# Side-chain swaps in an antibody Fv against an Iodobacter protein

The target was a chemoreceptor zinc-binding domain-containing protein from Iodobacter. Its binding site lay across a helical surface and an adjoining loop.

Target sequence: MGIFSYFFGKEKSKIDTYEPWELGLDLDAAINAHQNWKNRLELYLSENSTENLDPDIISCDDKCDLGKWIYSDKTSSIRSTEQYKTLLAAHKKFHYSAGNVVILSRLGKKEQANSAFENEYKLISEKVVFILDSMKRHTSF

Starting Fv: VH: EVKLVESGEGLVKPGGSLKLSCAASGFDFSKSVMSWVRQTPEKRLDWVAYIINFGGLSYYADTVKGRFTISRDNARNTLYLQMSSLKSEDTAMYYCTRHLYEGKVSGLDVWGTGTTVTVSS VL: DIVMTQSQKFMSTSVGDRVSVTCKASQNVGSYLAWYQQKSGQSPKVVIYSASTRHSGVPDRFTGSGSGTDFTLTISNVQSEDLAEYFCHQYYSSTDTFGGGTKLEIK

The predicted pose of the binder on its target:
Amino acid sequence: MGIFSYFFGKEKSKIDTYEPWELGLDLDAAINAHQNWKNRLELYLSENSTENLDPDIISCDDKCDLGKWIYSDKTSSIRSTEQYKTLLAAHKKFHYSAGNVVILSRLGKKEQANSAFENEYKLISEKVVFILDSMKRHTSF
Amino acid sequence: EVKLVESGEGLVKPGGSLKLSCAASGFDFSKSVMSWVRQTPEKRLDWVAYIINFGGLSYYADTVKGRFTISRDNARNTLYLQMSSLKSEDTAMYYCTRHLYEGKVSGLDVWGTGTTVTVSS
Amino acid sequence: DIVMTQSQKFMSTSVGDRVSVTCKASQNVGSYLAWYQQKSGQSPKVVIYSASTRHSGVPDRFTGSGSGTDFTLTISNVQSEDLAEYFCHQYYSSTDTFGGGTKLEIK
């Protein structure tokens, strides 16, 4: 997928580097942040966390660093690509599913919160990480 | 003013279908967990279904699972209940309700005026 | 399903009295319990949630108590406007259930 077809064309053949993305997104940091959310929600559900999670903030896909990048001017040249559209949709669903887990937990619906975590959140979280990791491998040839 | 107004009342035969709507106003509908609760002619309250505010995850009472579908349209501030394979036991006043969300609390703090569904041959 | 039992279907009281409406759960529901008031011809209204927390605007003569399986709604200094049916509701399990109701009458 040509999210960075400009780099895979002429300039990619001239560049033999594994530097972070020059488009203003640190892919390793984005992957790590999304994987850390899985651990935070798991602790929250087990009641081993003192963290107050606000589902209204969590459900917003435009407040985290990846979300800010997705909606920034830096992505204007790739917005028509299928890889960008797939990332946008998966990232939005990731935030919604995380918010849903917290809401179900706050409602006292522990089994439904655990099921949403295991059967919805985990699957979309893995998809987001897979997409980001695929972007990283394309730029690090 | 916080308000819930149901519509779609009807008299249907067993096996029939009906769709209920609930118009919400006076609060941020998109941030609310919503439910349908019904009251039978014997005045028993039965929870029917709820739908959470993000992504449309929904949960059903066993007695309606597979026959009823709860849905929401956040852009139109509207909650729906699609009912199919109706039985005489589904005869009730159907209430649209809002879950009290603030903090770690859950109760049904706003109820609509109700709409009547009668299932009779 | 968790069965919620309100053993008294009807209760009679007088203005100024203290009355207690009871609700028993077939399983431990912690504090995930609400009380609703329904006046004739009206929709239910929440009075108490989280077993003992009064909803905004509810007079402080209404108190909720209990946890686990045994819950009580107490109305002190009963007023004529308290004539209603009262329902308990557990929201602990994956399926919400309600008590059968207790109708409070003023004599």

None of these binders was made or assayed, so all structures and binding effects are predictions. H: and L: mark the binder's heavy and light chains, each numbered sequentially, and unprefixed residues belong to the target. Each design was built on the best so far, called the template, and compared with it.

Initially, CDR-H2 lay against Tyr96, Asn100, Ile103 and Leu104, CDR-H1 and CDR-H3 met at Leu107, and L:Asp96 formed a salt bridge with Lys109.

## Design 1: H:Tyr101Ile

With H:Tyr101Ile, the predicted interaction was essentially undisturbed. The tyrosine had rested against Ile103, whereas isoleucine met Leu107 and made a backbone hydrogen bond to Arg106. These changes may have offset each other, and the starting Fv remained the template.

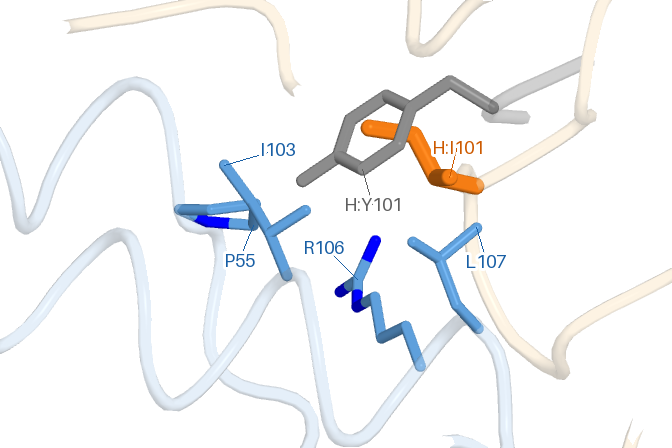
H:Tyr101Ile, with the old side chain gray, the new one orange, and target residues Pro55, Ile103, Arg106 and Leu107 blue. Here and below, any dashes link polar atoms that lie close in one sampled model; a bond that most other predictions lack is treated as absent in the text.

## Design 2: H:Tyr101Phe

Introduced into the template, H:Tyr101Phe produced no net change in predicted binding. Phenylalanine kept the Ile103 contact and also reached Pro55 and Arg106. The tyrosine hydroxyl, which had no hydrogen-bond partner on the target, seemed dispensable in this template. The swap was not kept.

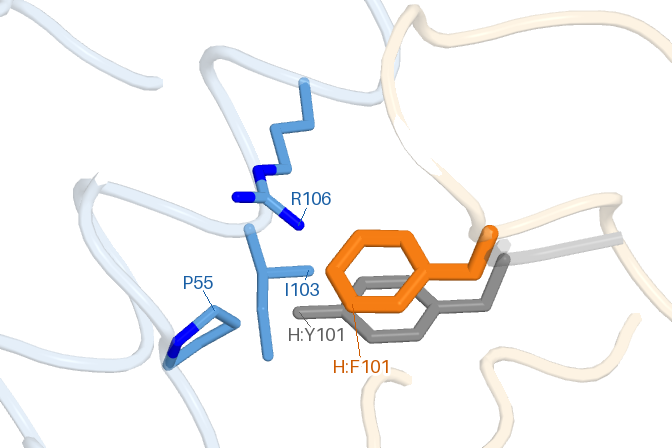
H:Tyr101Phe beside Pro55, Ile103 and Arg106.

## Design 3: H:Ile52Leu, H:Phe54Tyr, H:Glu102Ser, H:Gly103Pro

When H:Ile52Leu, H:Phe54Tyr, H:Glu102Ser and H:Gly103Pro were made, predicted binding went up sharply. In CDR-H2, H:Leu52 retained Asn100, Ile103 and Leu104. H:Tyr54 covered less than phenylalanine had, but kept Ser59, Tyr96 and the backbone hydrogen bond to Asn100.

In CDR-H3, H:Ser102 grazed Arg106, while H:Pro103 settled against it. The unchanged H:Tyr101 gained a hydrogen bond to Asp56 and contact with Leu107. Proline may have steadied the loop, though no swap could be credited alone. All four entered the template.

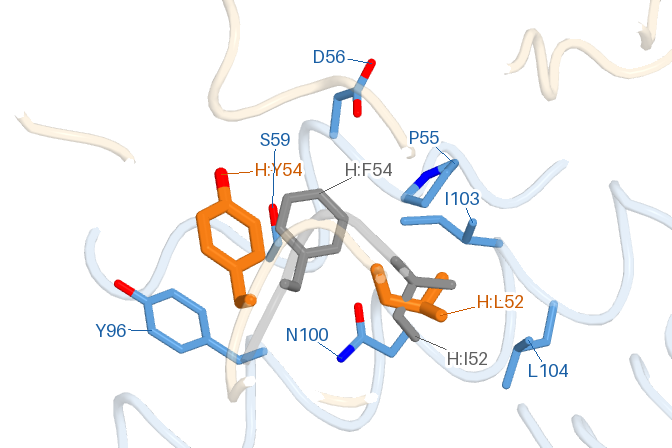
H:Phe54Tyr and H:Ile52Leu with Ser59, Tyr96, Asn100, Ile103 and Leu104.

## Design 4: H:Leu57Phe, H:Ser102Thr, H:Pro103Leu, L:Tyr91Ile

H:Leu57Phe, H:Ser102Thr, H:Pro103Leu and L:Tyr91Ile left the Fv a far weaker predicted binder. H:Phe57 reached Glu120 as well as Asn100, while H:Thr102 and L:Ile91 behaved like their predecessors. H:Leu103 only brushed Arg106, and H:Tyr101 lost Pro55 and its hydrogen bond to Asp56. A looser CDR-H3 was one possible cause, and the set was dropped.

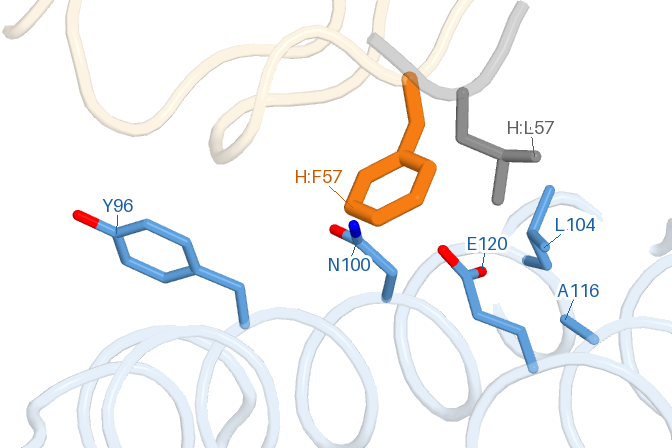
H:Leu57Phe near Asn100, Leu104 and Glu120.

## Design 5: H:Tyr101Leu

Due to H:Tyr101Leu, the modelled interaction was undermined. Leucine still touched Ile103, Arg106 and Leu107, but gave up Pro55 and the hydrogen bonds to Asp56 and Arg106. H:Pro103 also came away from Arg106. The tyrosine, more engaged since design 3, had apparently become harder to replace, and it stayed.

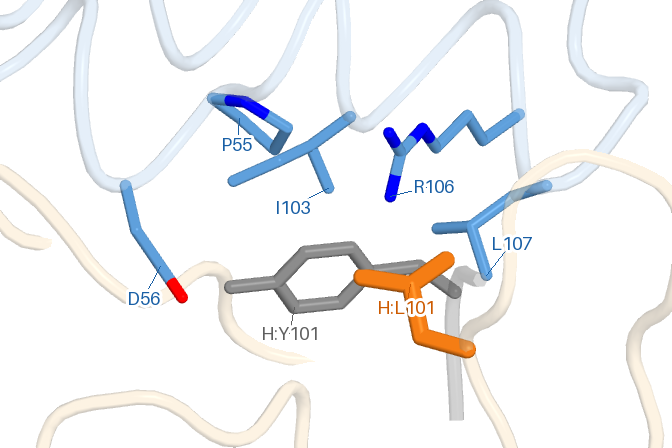
H:Tyr101Leu among Pro55, Asp56, Ile103, Arg106 and Leu107.

## Design 6: H:Lys31Asp, H:Val33Phe, H:Tyr54Gly, H:Tyr59Leu

Together, H:Lys31Asp, H:Val33Phe, H:Tyr54Gly and H:Tyr59Leu produced a large loss in predicted binding. No reliable pose emerged, so only the old contacts offered clues. Aspartate might have repelled Asp56, and phenylalanine might have crowded Leu107. The swaps also removed the rings covering Ser59 and Tyr96 on one side, and Leu104 and Gln112 on the other. None was kept.

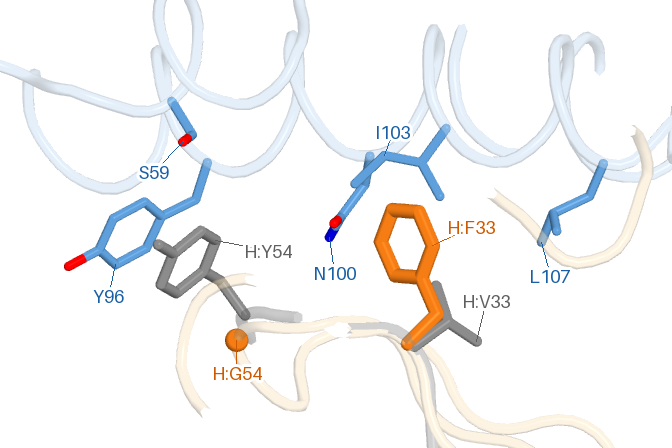
H:Tyr54Gly and H:Val33Phe laid onto the template's pose, with Ser59, Tyr96, Asn100 and Leu107.

## Design 7: H:Tyr54His, H:Leu57Gln, H:Pro103Gln, L:Ser93Trp

When H:Tyr54His, H:Leu57Gln, H:Pro103Gln and L:Ser93Trp were made, computed binding roughly stayed put. H:His54 lost Ser59 but kept a ring against Tyr96, and H:Gln57 replaced packing against Asn100 with a hydrogen bond. H:Gln103 only skimmed Arg106, while L:Trp93 preserved a backbone hydrogen bond to Lys109. Gains and losses may have cancelled, and the template was unchanged.

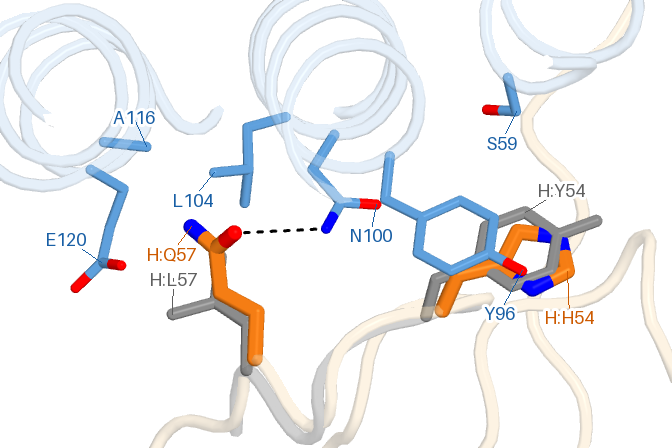
H:Tyr54His and H:Leu57Gln with Ser59, Tyr96, Asn100 and Glu120.

## Design 8: H:Asn53Tyr, H:Tyr59Lys, H:Ser102Asn, L:Ser94Thr

H:Asn53Tyr, H:Tyr59Lys, H:Ser102Asn and L:Ser94Thr left the Fv a weaker binder in the prediction. H:Tyr53 gained a hydrogen bond to Asp56 while H:Tyr101 lost its own, suggesting competition for that carboxylate. H:Lys59 kept Gln112 but not Leu104, and H:Pro103 slipped off Arg106. H:Asn102 remained peripheral, and L:Thr94 added Glu111. The cause could not be isolated, and all four were discarded.

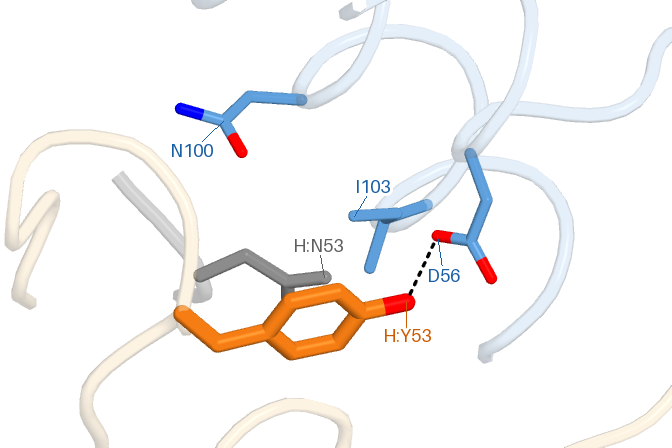
H:Asn53Tyr beside Asp56, Asn100 and Ile103.

## Design 9: H:Tyr101Ala

Due to H:Tyr101Ala, the predicted interaction was weakened. Tyrosine had stretched from Pro55 and Asp56 to Leu107, whereas alanine scarcely reached Arg106, and H:Pro103 lost its packing there. A new backbone hydrogen bond between H:Val105 and Arg106 apparently could not make up for the missing ring. The template kept its tyrosine.

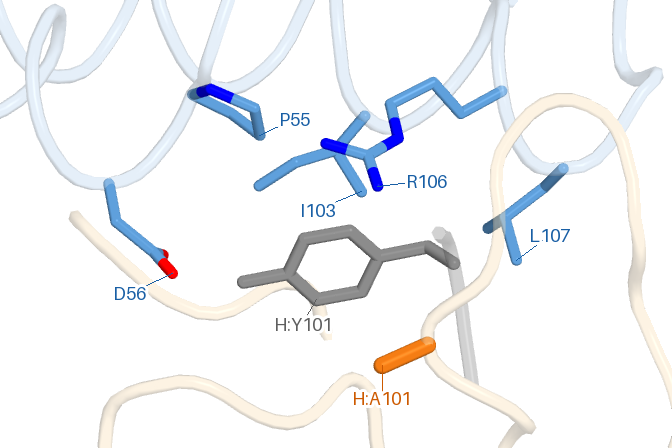
H:Tyr101Ala with Pro55, Asp56, Ile103, Arg106 and Leu107.

## Design 10: H:Tyr59Leu

Introduced alone, H:Tyr59Leu produced a large loss in computed binding. The shorter side chain held Gln112 but lost Leu104, which H:Tyr50 picked up. Across the interface, H:Tyr101 lost Pro55 and its hydrogen bond to Asp56, so the H:Tyr59 ring may have helped seat the whole Fv. This rejected swap could also explain much of the loss in design 6.

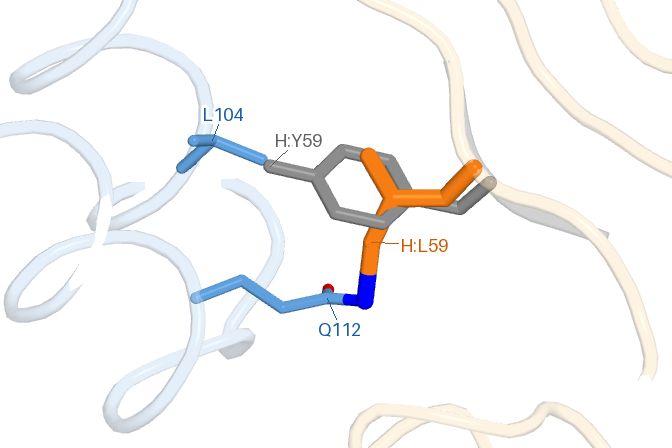
H:Tyr59Leu next to Leu104 and Gln112.

## Design 11: H:Leu57Tyr

When H:Leu57Tyr was made, predicted binding went down. Tyrosine retained Asn100 and added both packing and a hydrogen bond with Glu120, so the contacts did not explain the loss. Taken with design 4, the result suggested that a bulky ring suited this position poorly. Leucine stayed.

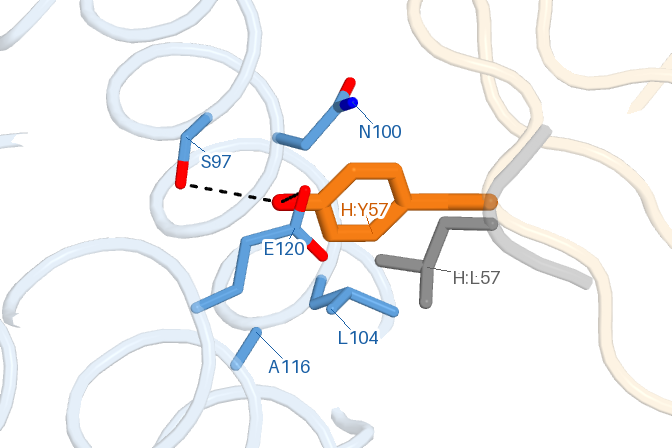
H:Leu57Tyr near Asn100, Leu104, Ala116 and Glu120.

## Design 12: H:Asn53Pro

H:Asn53Pro left the Fv a stronger predicted binder. Both residues lay against Ile103, so no new partner accounted for the gain. Proline's nonpolar ring may have suited that isoleucine better than an amide did, or its restricted backbone may have preshaped CDR-H2. The swap joined the template.

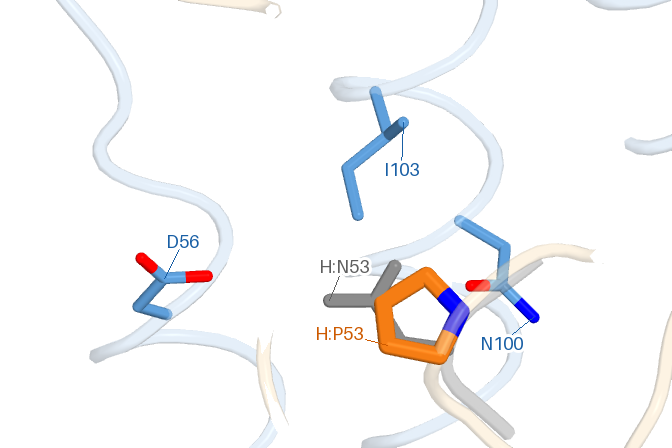
H:Asn53Pro with Asp56, Asn100 and Ile103.

## Design 13: H:Val33Leu, H:Leu52Gln, H:Tyr54Arg, L:Tyr91Ser

Due to H:Val33Leu, H:Leu52Gln, H:Tyr54Arg and L:Tyr91Ser, the predicted interaction was severely undermined. The Fv could not be placed with confidence. In the template, H:Leu52 had covered Ile103 and Leu104, while H:Tyr54 lay against Tyr96 and hydrogen-bonded to Asp56 and Ser59. Flexible polar replacements plausibly disrupted this patch, although the swaps facing Leu107 and Lys109 could also have contributed. The template stood.

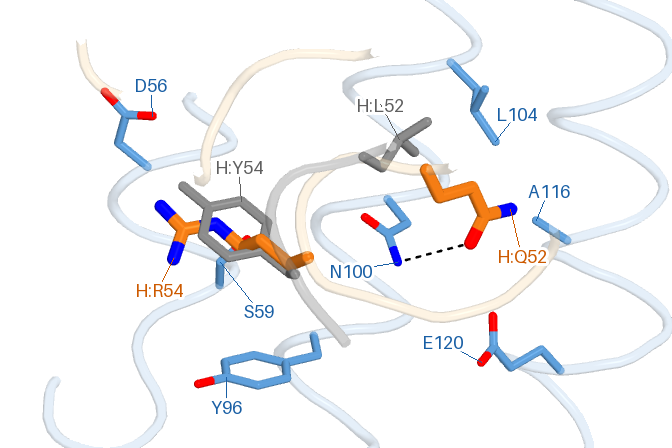
H:Tyr54Arg and H:Leu52Gln with Asp56, Ser59, Tyr96, Asn100 and Leu104.

## Design 14: H:His99Tyr, H:Leu100Tyr, H:Ser102Lys, H:Pro103Arg

Introduced into CDR-H3, H:His99Tyr, H:Leu100Tyr, H:Ser102Lys and H:Pro103Arg produced no net change in modelled binding. Like the residues they replaced, H:Tyr99 pressed against Leu107 and H:Tyr100 grazed it. H:Lys102 formed a salt bridge with Asp56, but H:Arg103 lacked proline's close fit to Arg106, perhaps an even trade. None was carried forward.

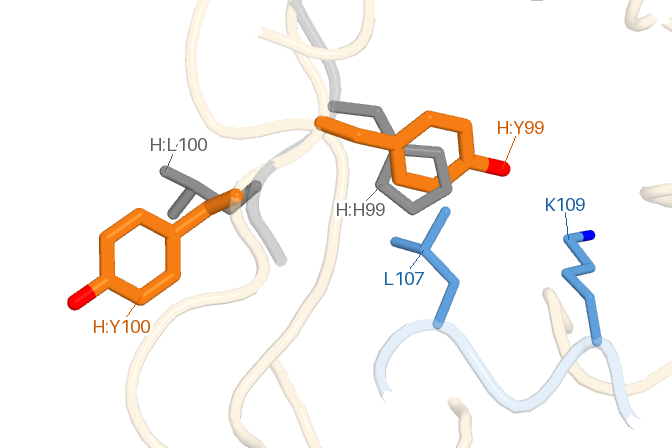
H:His99Tyr and H:Leu100Tyr beside Leu107 and Lys109.

## Design 15: H:Gly55Leu

When H:Gly55Leu was made, predicted binding went up. Glycine had hardly reached Tyr96, whereas leucine nestled against both Tyr96 and Ser97. Burying this extra surface apparently outweighed the losses nearby: H:Lys31 left Asp56, and H:Tyr54 gave up Ile103 and its hydrogen bond to Asp56. The swap was kept.

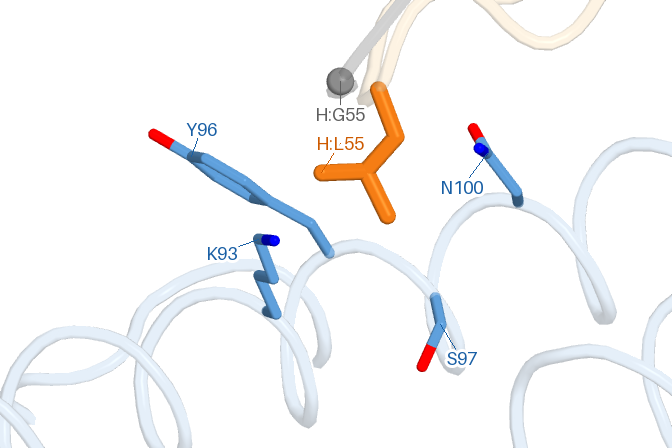
H:Gly55Leu among Lys93, Tyr96, Ser97 and Asn100.

## The resulting Fv and the target's preferences

Design 15 was the best overall, carrying H:Ile52Leu, H:Asn53Pro, H:Phe54Tyr, H:Gly55Leu, H:Glu102Ser and H:Gly103Pro. It was predicted to bind far better than the starting Fv, through a confidently modelled interface.

Final Fv: VH: EVKLVESGEGLVKPGGSLKLSCAASGFDFSKSVMSWVRQTPEKRLDWVAYILPYLGLSYYADTVKGRFTISRDNARNTLYLQMSSLKSEDTAMYYCTRHLYSPKVSGLDVWGTGTTVTVSS VL: DIVMTQSQKFMSTSVGDRVSVTCKASQNVGSYLAWYQQKSGQSPKVVIYSASTRHSGVPDRFTGSGSGTDFTLTISNVQSEDLAEYFCHQYYSSTDTFGGGTKLEIK

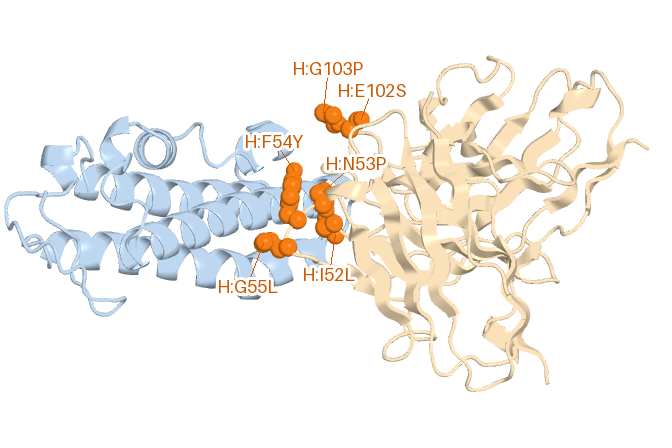
The final complex, with the target pale blue, the binder pale orange, and side chains that differ from the start as orange spheres.

The predictions favored a largely nonpolar CDR-H2 along the target helix from Tyr96 to Leu104. Single swaps supported H:Pro53 against Ile103, H:Leu55 against Tyr96 and Ser97, and especially the aromatic H:Tyr59 over Leu104 and Gln112. Combined swaps suggested, less firmly, an aliphatic residue at H:52 and a ring at H:54.

In the remodelled CDR-H3, they favored H:Tyr101 spanning Asp56 to Leu107, while H:102 and H:103 tolerated some variety. H:Val33 and H:His99 flanked Leu107. The H:Tyr50 hydrogen bond to Gln112 and the L:Asp96 salt bridge to Lys109 remained in the final design, but neither was probed.

The changes to avoid, by these predictions, were leucine at H:59, leucine or alanine at H:101, large rings at H:57, and combinations that stripped the ring from H:54 while enlarging H:33. An added hydrogen bond or salt bridge did not by itself ensure better predicted binding.